The starting design was a helical minibinder of 93 residues, set against a BFN domain-containing protein from Verrucomicrobiota.

Target sequence: MSKPVEQIFVRAIIPTSAGVAVFVGNVEKVFVIYVDPSVGSAINMFLNGTAKERPLTHDLMALILASLGAKVDRVVINDLKSGTYFGRLILTAENELQQRKIIELDARPSDCIALACQQKAPIYVSREVWDEVEDMSDVLASMQQQQQEQSGDDEEED

Starting binder sequence: QDSKSDRERERKERLLKRARELIKKIRKDFAEIGGSNEKDARRIKIIKFFSNRYRKRRADANISRLQQILIFLQILDSQIQNYIERRRRKRSQ

Predicted starting complex, target first:
Amino acid sequence: MSKPVEQIFVRAIIPTSAGVAVFVGNVEKVFVIYVDPSVGSAINMFLNGTAKERPLTHDLMALILASLGAKVDRVVINDLKSGTYFGRLILTAENELQQRKIIELDARPSDCIALACQQKAPIYVSREVWDEVEDMSDVLASMQQQQQEQSGDDEEED
Amino acid sequence: QDSKSDRERERKERLLKRARELIKKIRKDFAEIGGSNEKDARRIKIIKFFSNRYRKRRADANISRLQQILIFLQILDSQIQNYIERRRRKRSQ
């Protein structure tokens, strides 16, 4: 009855002392994936267009894909086992005869999200994972309100 | 079979302990400010909201849900520490 996947978007990226929390979801639900700081930084750079650091591994991946006539078609967060998320990277490639093929690779959800943000490809989550995850929409809204309040406090002091 | 179940139980117990300790830390750190203004009251409500959500969910939480709760608590801790630091700067002026 229900759709096999839900389309989701990066809603926030929040660094903590233990790593980077990436909030993903849509208007129905938001959940969180914990990623390495370096990949979290990459996702943030791709979303905001902020030039910051050295060329990233994901930039090299994009160049390799482009040189082979391939691109990221979409990514799917397709499994959740014992607190660990799993991702699938779906590429399209075109040969010399202009025949398209679909390539599916297992990949870390963090890399999937980073590449999708970089190449503006859609991010999906499987129905099974979507139904399993804890909805954090109200938590995210509360945190965004706190950030806005902090900015106002700083402006008042100045 | 049994060793896998034992390993999962031990992981769950560690996650529960970490969450409990983090909630206690957040409450203690914030209480030491001793403030009662409107901004403080809002943060007290948020801390209570997280504490209640954890309490309601821990009974049937699996490892995946406990990990998500712990991540939220770590984020809350970071936000509260930033607020506490700002409050301390104001008082020292």

The binder's second helix followed an acidic stretch of the target, pairing Lys39, Arg42, Arg53 and Arg57 with carboxylates, while Ile46, Phe49 and Phe50 rested on the target's Gln146, Asp138 and Val139, respectively. Its third helix supplied a nonpolar face: Ile71 lay against the target's Val32 and Tyr34, Phe72 against Met136 and Val139, and Ile75 against Thr16, Ala21, Phe23 and Met143. All structures, and all judgments of whether binding rose, fell or held, came from computation rather than measurement. Each mutant was built on the best design so far, called the parent.

In silico, R57K lowered affinity for the target. Arg57, on the binder's second helix, had packed against the target's Glu134 and formed a salt bridge with it. Lysine keeps the charge but is shorter and offers fewer hydrogen-bonding geometries. The mutant could not be placed reliably on the target, so the cause of the loss remained open.

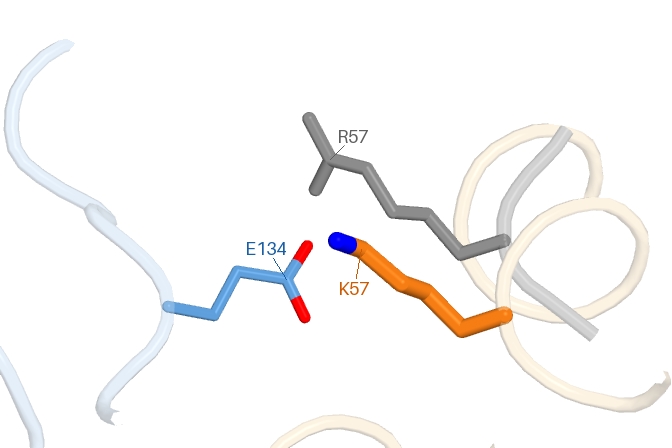
R57K beside the target's Glu134, with the old side chain gray, the new one orange and target residues blue. The close-ups each come from a single predicted structure, whose polar contacts are dashed; the description keeps to bonds found in a majority of the models.

In the R86H mutant, predicted binding was about as strong as in the parent. Arg86, on the third helix, had rested against the target's Gln150. Histidine substitutes a compact, mostly neutral ring, so a full positive charge seemed dispensable here, although the mutant's binding geometry was uncertain.

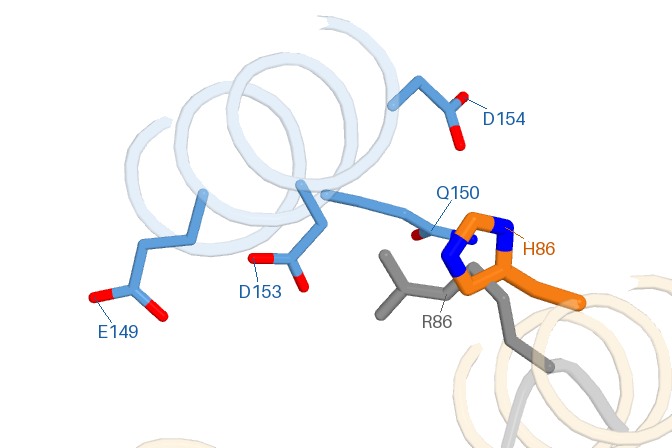
R86H with the target's Glu149, Gln150, Asp153 and Asp154.

Against the parent, R86L lost on predicted affinity. Leucine put a branched aliphatic group where arginine had met the target's Gln150. It may suit these polar surroundings less well than histidine, but no trustworthy model of the complex was available to support that reading.

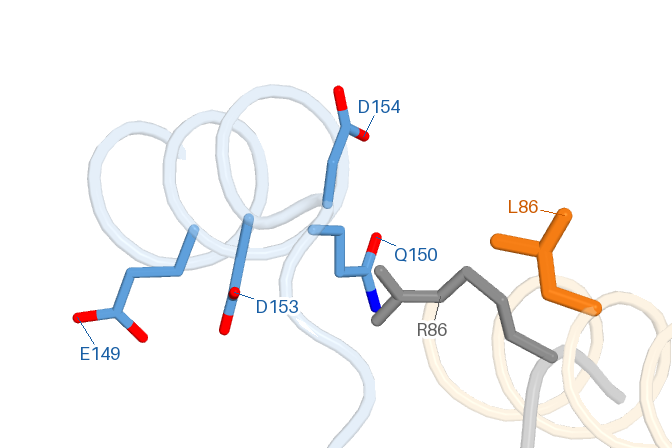
R86L with the target's Glu149, Gln150, Asp153 and Asp154.

By calculation, R57N left affinity essentially unaltered. Asparagine is short and neutral and cannot reproduce the salt bridge to the target's Glu134. Its own contacts were unresolved, but its tolerance argued against blaming the earlier lysine result simply on a poorer ion pair.

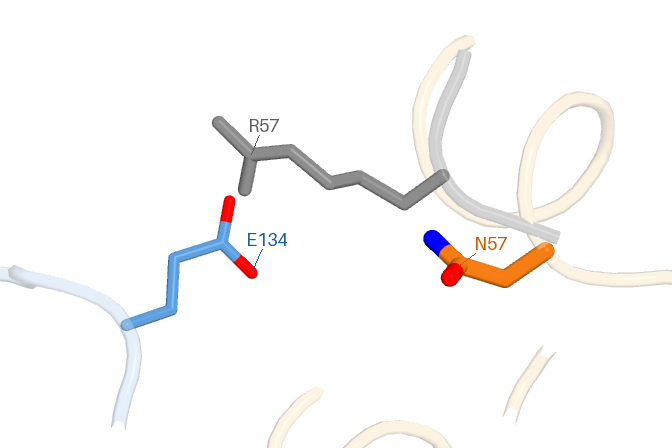
R57N near the target's Glu134.

With R43K, the modelled association was weaker than in the parent. Arg43, on the second helix, had only grazed the target's Gln146 and Gln150, and lysine preserved its charge. Such slight contacts did not account for the loss, and the mutant's position on the target was doubtful.

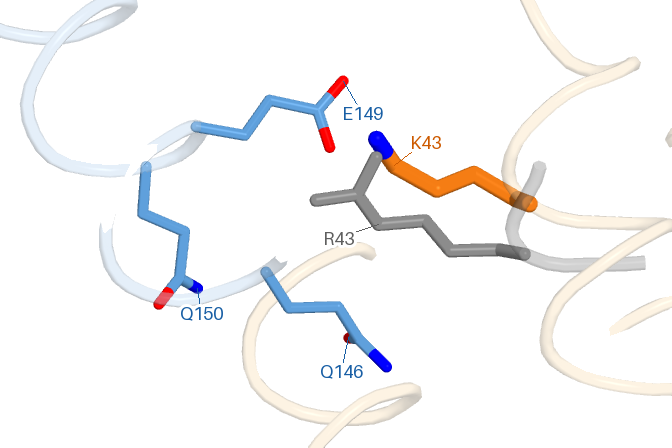
R43K, overlaid on the parent's pose, with the target's Gln146, Glu149 and Gln150.

Y83D fell behind the parent in predicted affinity. Tyr83, on the third helix, had made only glancing contact with the target's Gln150. Aspartate removed the ring and brought negative charge toward an acidic part of the target. Repulsion was plausible, though no dependable pose emerged to confirm it.

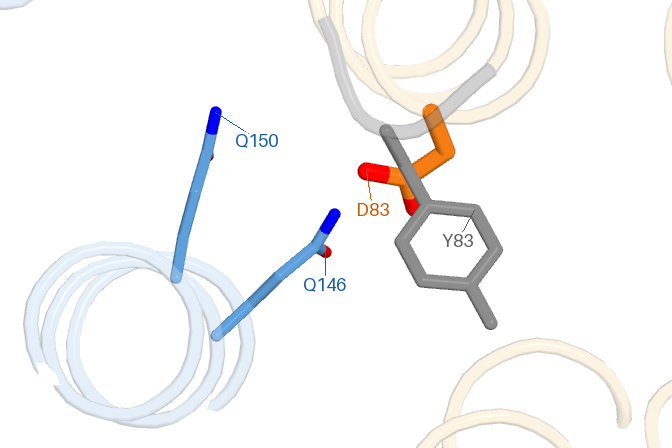
Y83D with the target's Gln146 and Gln150.

R57P was computed to reduce affinity. Like asparagine, proline gave up the salt bridge to the target's Glu134, but it also lacks the backbone NH that helps hold a helix together. The harm may therefore have been to the binder's second helix, although this mutant's placement was also unsettled.

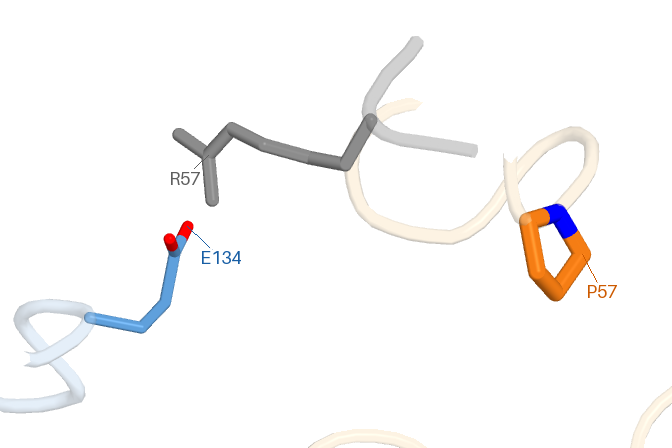
R57P, overlaid on the parent's pose, near the target's Glu134.

In the F72S mutant, predicted binding was far stronger than in the parent. Phe72, on the third helix, had packed against the target's Met136 and Val139, which the small serine only brushed. Elsewhere, the binder's Arg53 gained packing against the target's Asp138 and Val139, and Arg57 gained a hydrogen bond to the backbone of Asp135. The binder's Gln68 lost its contact with Val133 and its hydrogen bond to the backbone of Glu134.

A phenyl ring on methionine and valine looks like a good match, but this one may have been too bulky to let the neighboring helix settle against the target. F72S was carried forward as the new parent.

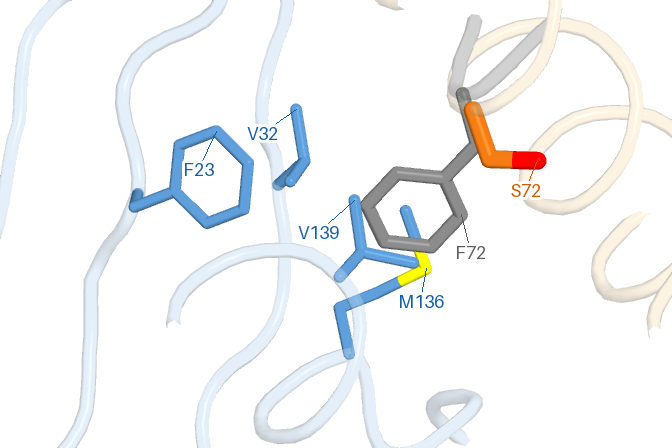
F72S with the target's Phe23, Val32, Met136 and Val139.

Against this parent, R42I tied on predicted affinity. Arg42, on the second helix, now lay only loosely against the target's Glu149 and Asp153. Isoleucine packed on Glu149, apparently a fair exchange for a charge that had been little used. The mutation was not kept.

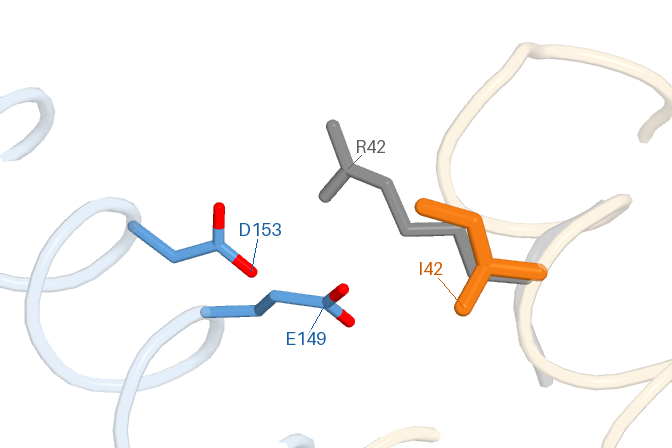
R42I with the target's Glu149 and Asp153.

In silico, Q74I weakened binding. Gln74, on the third helix, had packed against the target's Ala18 and Tyr34 and hydrogen-bonded to the tyrosine. Isoleucine touched Thr16 instead, and the binder's Ser78 lost a hydrogen bond to the backbone of the target's Pro15. A side chain branched so close to the backbone may have been the wrong shape to maintain contact with Tyr34.

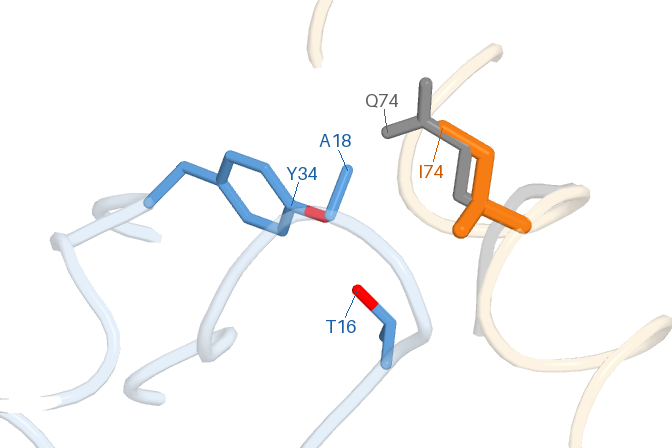
Q74I with the target's Thr16, Ala18 and Tyr34.

With Q68N, the modelled association was stronger than in the parent. Gln68, on the third helix, had hydrogen-bonded to the target's Tyr85 and the backbone of Val32 while packing on Glu134. Asparagine, one methylene shorter, hydrogen-bonded to Glu134 and packed on Met136.

The change spread along the interface. The binder's Arg42, Phe49 and Gln74 gained packing on the target's Glu149, Ser142 and Thr16, respectively. Arg53 and Arg57 lost their hydrogen bonds to the backbone of the target's Asp135, and Ser64 left Leu80. The shorter amide seemingly allowed a better overall fit, even at the cost of several hydrogen bonds. F72S/Q68N became the parent.

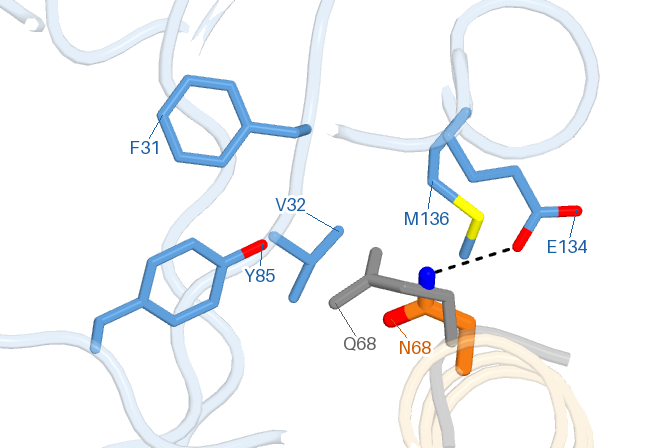
Q68N with the target's Phe31, Val32, Tyr85, Glu134 and Met136.

E38K drew level with the parent in predicted affinity. Neither glutamate nor lysine at this second-helix position made lasting contact with the target. The binder's Lys39 gained a hydrogen bond to the backbone of the target's Asp153, and Arg42 a salt bridge to Glu156, but without evident benefit. The charge reversal was set aside.

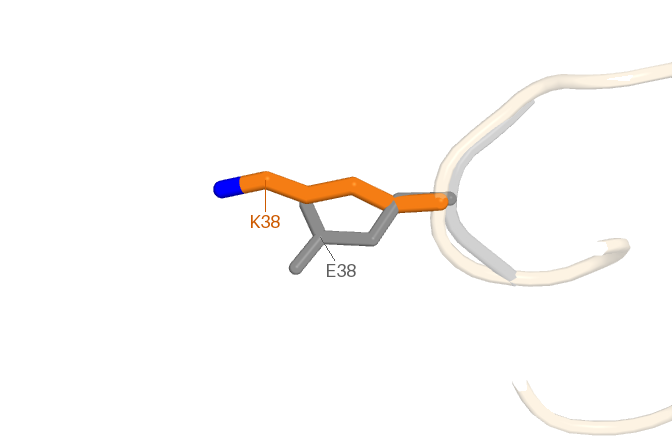
E38K, with no target residue near enough to be drawn.

By calculation, S78T did not appreciably alter affinity. Ser78, on the third helix, had skimmed the target's Pro15, Thr16 and Ser17, whereas threonine, with its extra methyl, packed on Thr16. The binder's Gln79 traded packing on the target's Gln146 for a hydrogen bond, and Arg86 lost a salt bridge to Asp154. Gains and losses may have cancelled, and serine stayed.

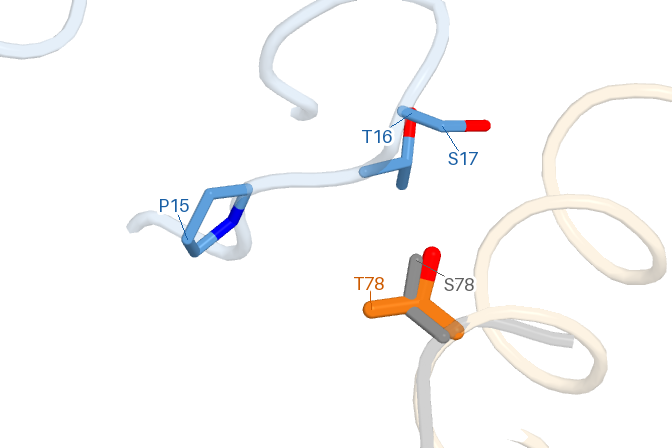
S78T with the target's Pro15, Thr16 and Ser17.

In the R86F mutant, expected binding was about equal to the parent's. Arg86 had packed on the target's Gln150 and paired with Asp154, while phenylalanine lay against Glu157 instead. As with histidine earlier, a flat side chain stood in for the flat guanidinium, suggesting that the ion pair was replaceable. Arginine was retained.

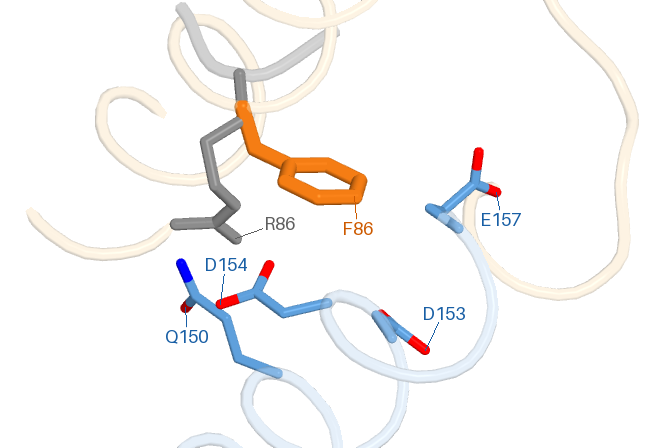
R86F with the target's Gln150, Asp153, Asp154 and Glu157.

Against the parent, Q79I tied on computed affinity. Both glutamine and isoleucine at this third-helix position packed against the target's Gln146. The contact appeared to need only some bulk, with little preference for an amide, and the parent was unchanged.

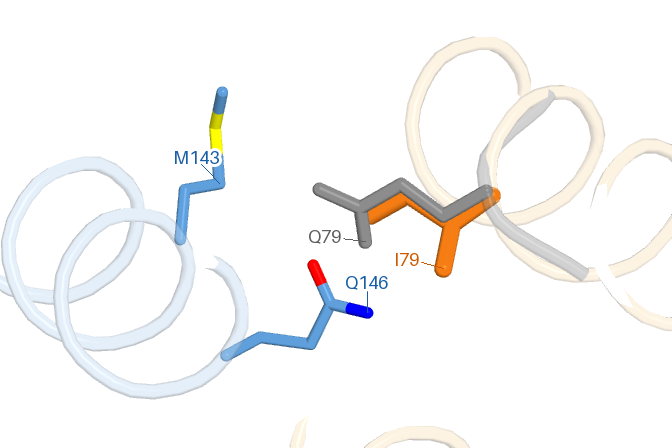
Q79I with the target's Met143 and Gln146.

In silico, Q74L left affinity much as it was. Gln74 had packed on the target's Thr16 and hydrogen-bonded to Tyr34, and leucine packed on both. The binder's Ser78 gained a hydrogen bond to the backbone of the target's Pro15 and Arg65 gained packing on Glu134, while Arg42 lost its packing on Glu149. Unlike isoleucine, leucine stayed in touch with Tyr34, which suggested that packing could replace the hydrogen bond, though the two were tried in different parents. Glutamine was kept.

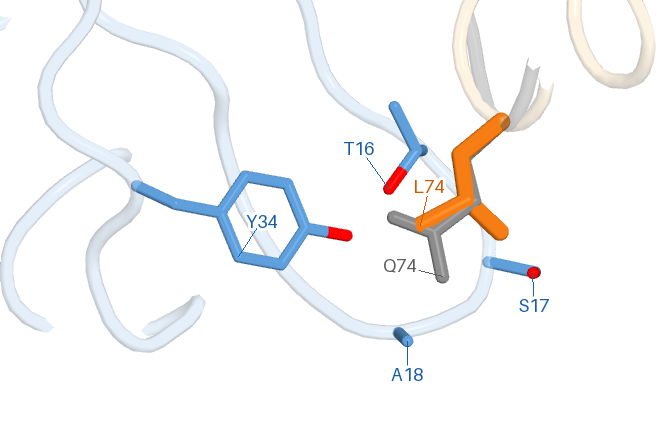
Q74L with the target's Thr16, Ser17, Ala18 and Tyr34.

With R57K, now added to F72S/Q68N, predicted binding was about as strong as in the parent. Arg57 had formed salt bridges to the target's Glu134 and Asp138, whereas lysine paired with and packed on Glu134 alone. The second bridge seemed to add little, and the mutation was not adopted. The same substitution had been unfavorable in the starting design, so its effect apparently depended on the surrounding interface.

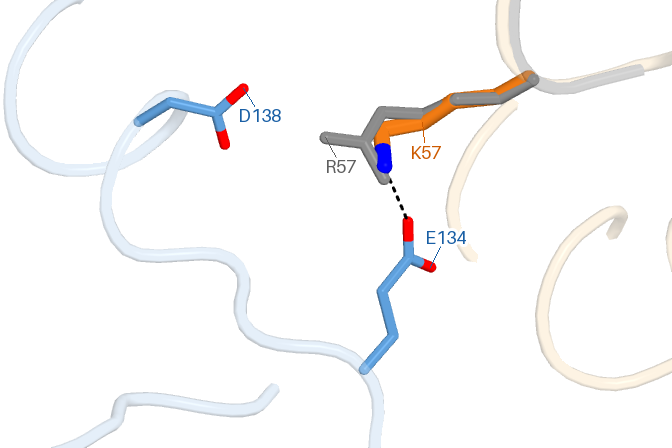
R57K with the target's Glu134 and Asp138.

The best design overall was F72S/Q68N, which had a confidently modelled interface and was predicted to bind far more strongly than the starting design.

Final binder sequence: QDSKSDRERERKERLLKRARELIKKIRKDFAEIGGSNEKDARRIKIIKFFSNRYRKRRADANISRLQNILISLQILDSQIQNYIERRRRKRSQ

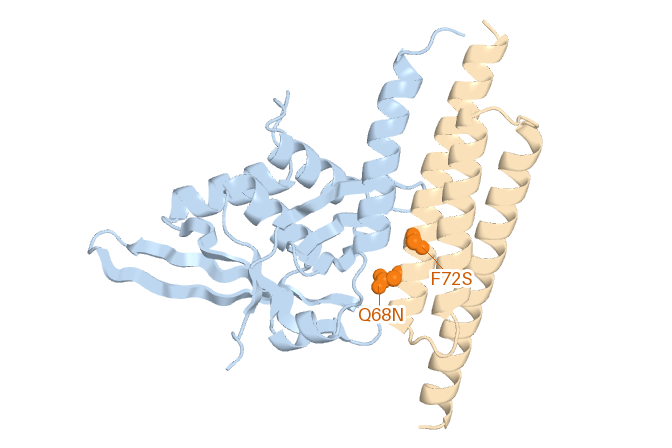
The final complex, with the target pale blue, the binder pale orange and the side chains changed by F72S/Q68N as orange spheres.

The predictions favored a binder with nonpolar anchors bordered by basic residues. In the final model, the binder's Ile71 covered the target's Val32 and Tyr34, and Ile75 covered Ile14, Ala21, Phe23 and Met143. Ile46, Phe49 and Phe50 lay along the target's helix from Asp138 to Gln146, and Arg53 paired with Glu134 and Asp138. These binder positions were never mutated, so their importance was inferred from contacts alone.

The clearest preference was for smaller side chains facing the target's Glu134, Met136 and Val139: serine rather than phenylalanine at binder position 72, and asparagine rather than glutamine at 68. Position 74 was best served by a residue that kept contact with the target's Tyr34, whether glutamine or leucine. Positions 38, 42, 78 and 79 accepted the alternatives tried, and the arginines at 57 and 86 could be replaced by certain neutral residues. Proline at 57, aspartate at 83, leucine at 86, lysine at 43 and isoleucine at 74 were disfavored, as was lysine at 57 in the starting design, although all but the isoleucine were judged without a reliable structure. Overall, the predictions rewarded side chains sized to fit the target more than extra charge or added hydrophobicity.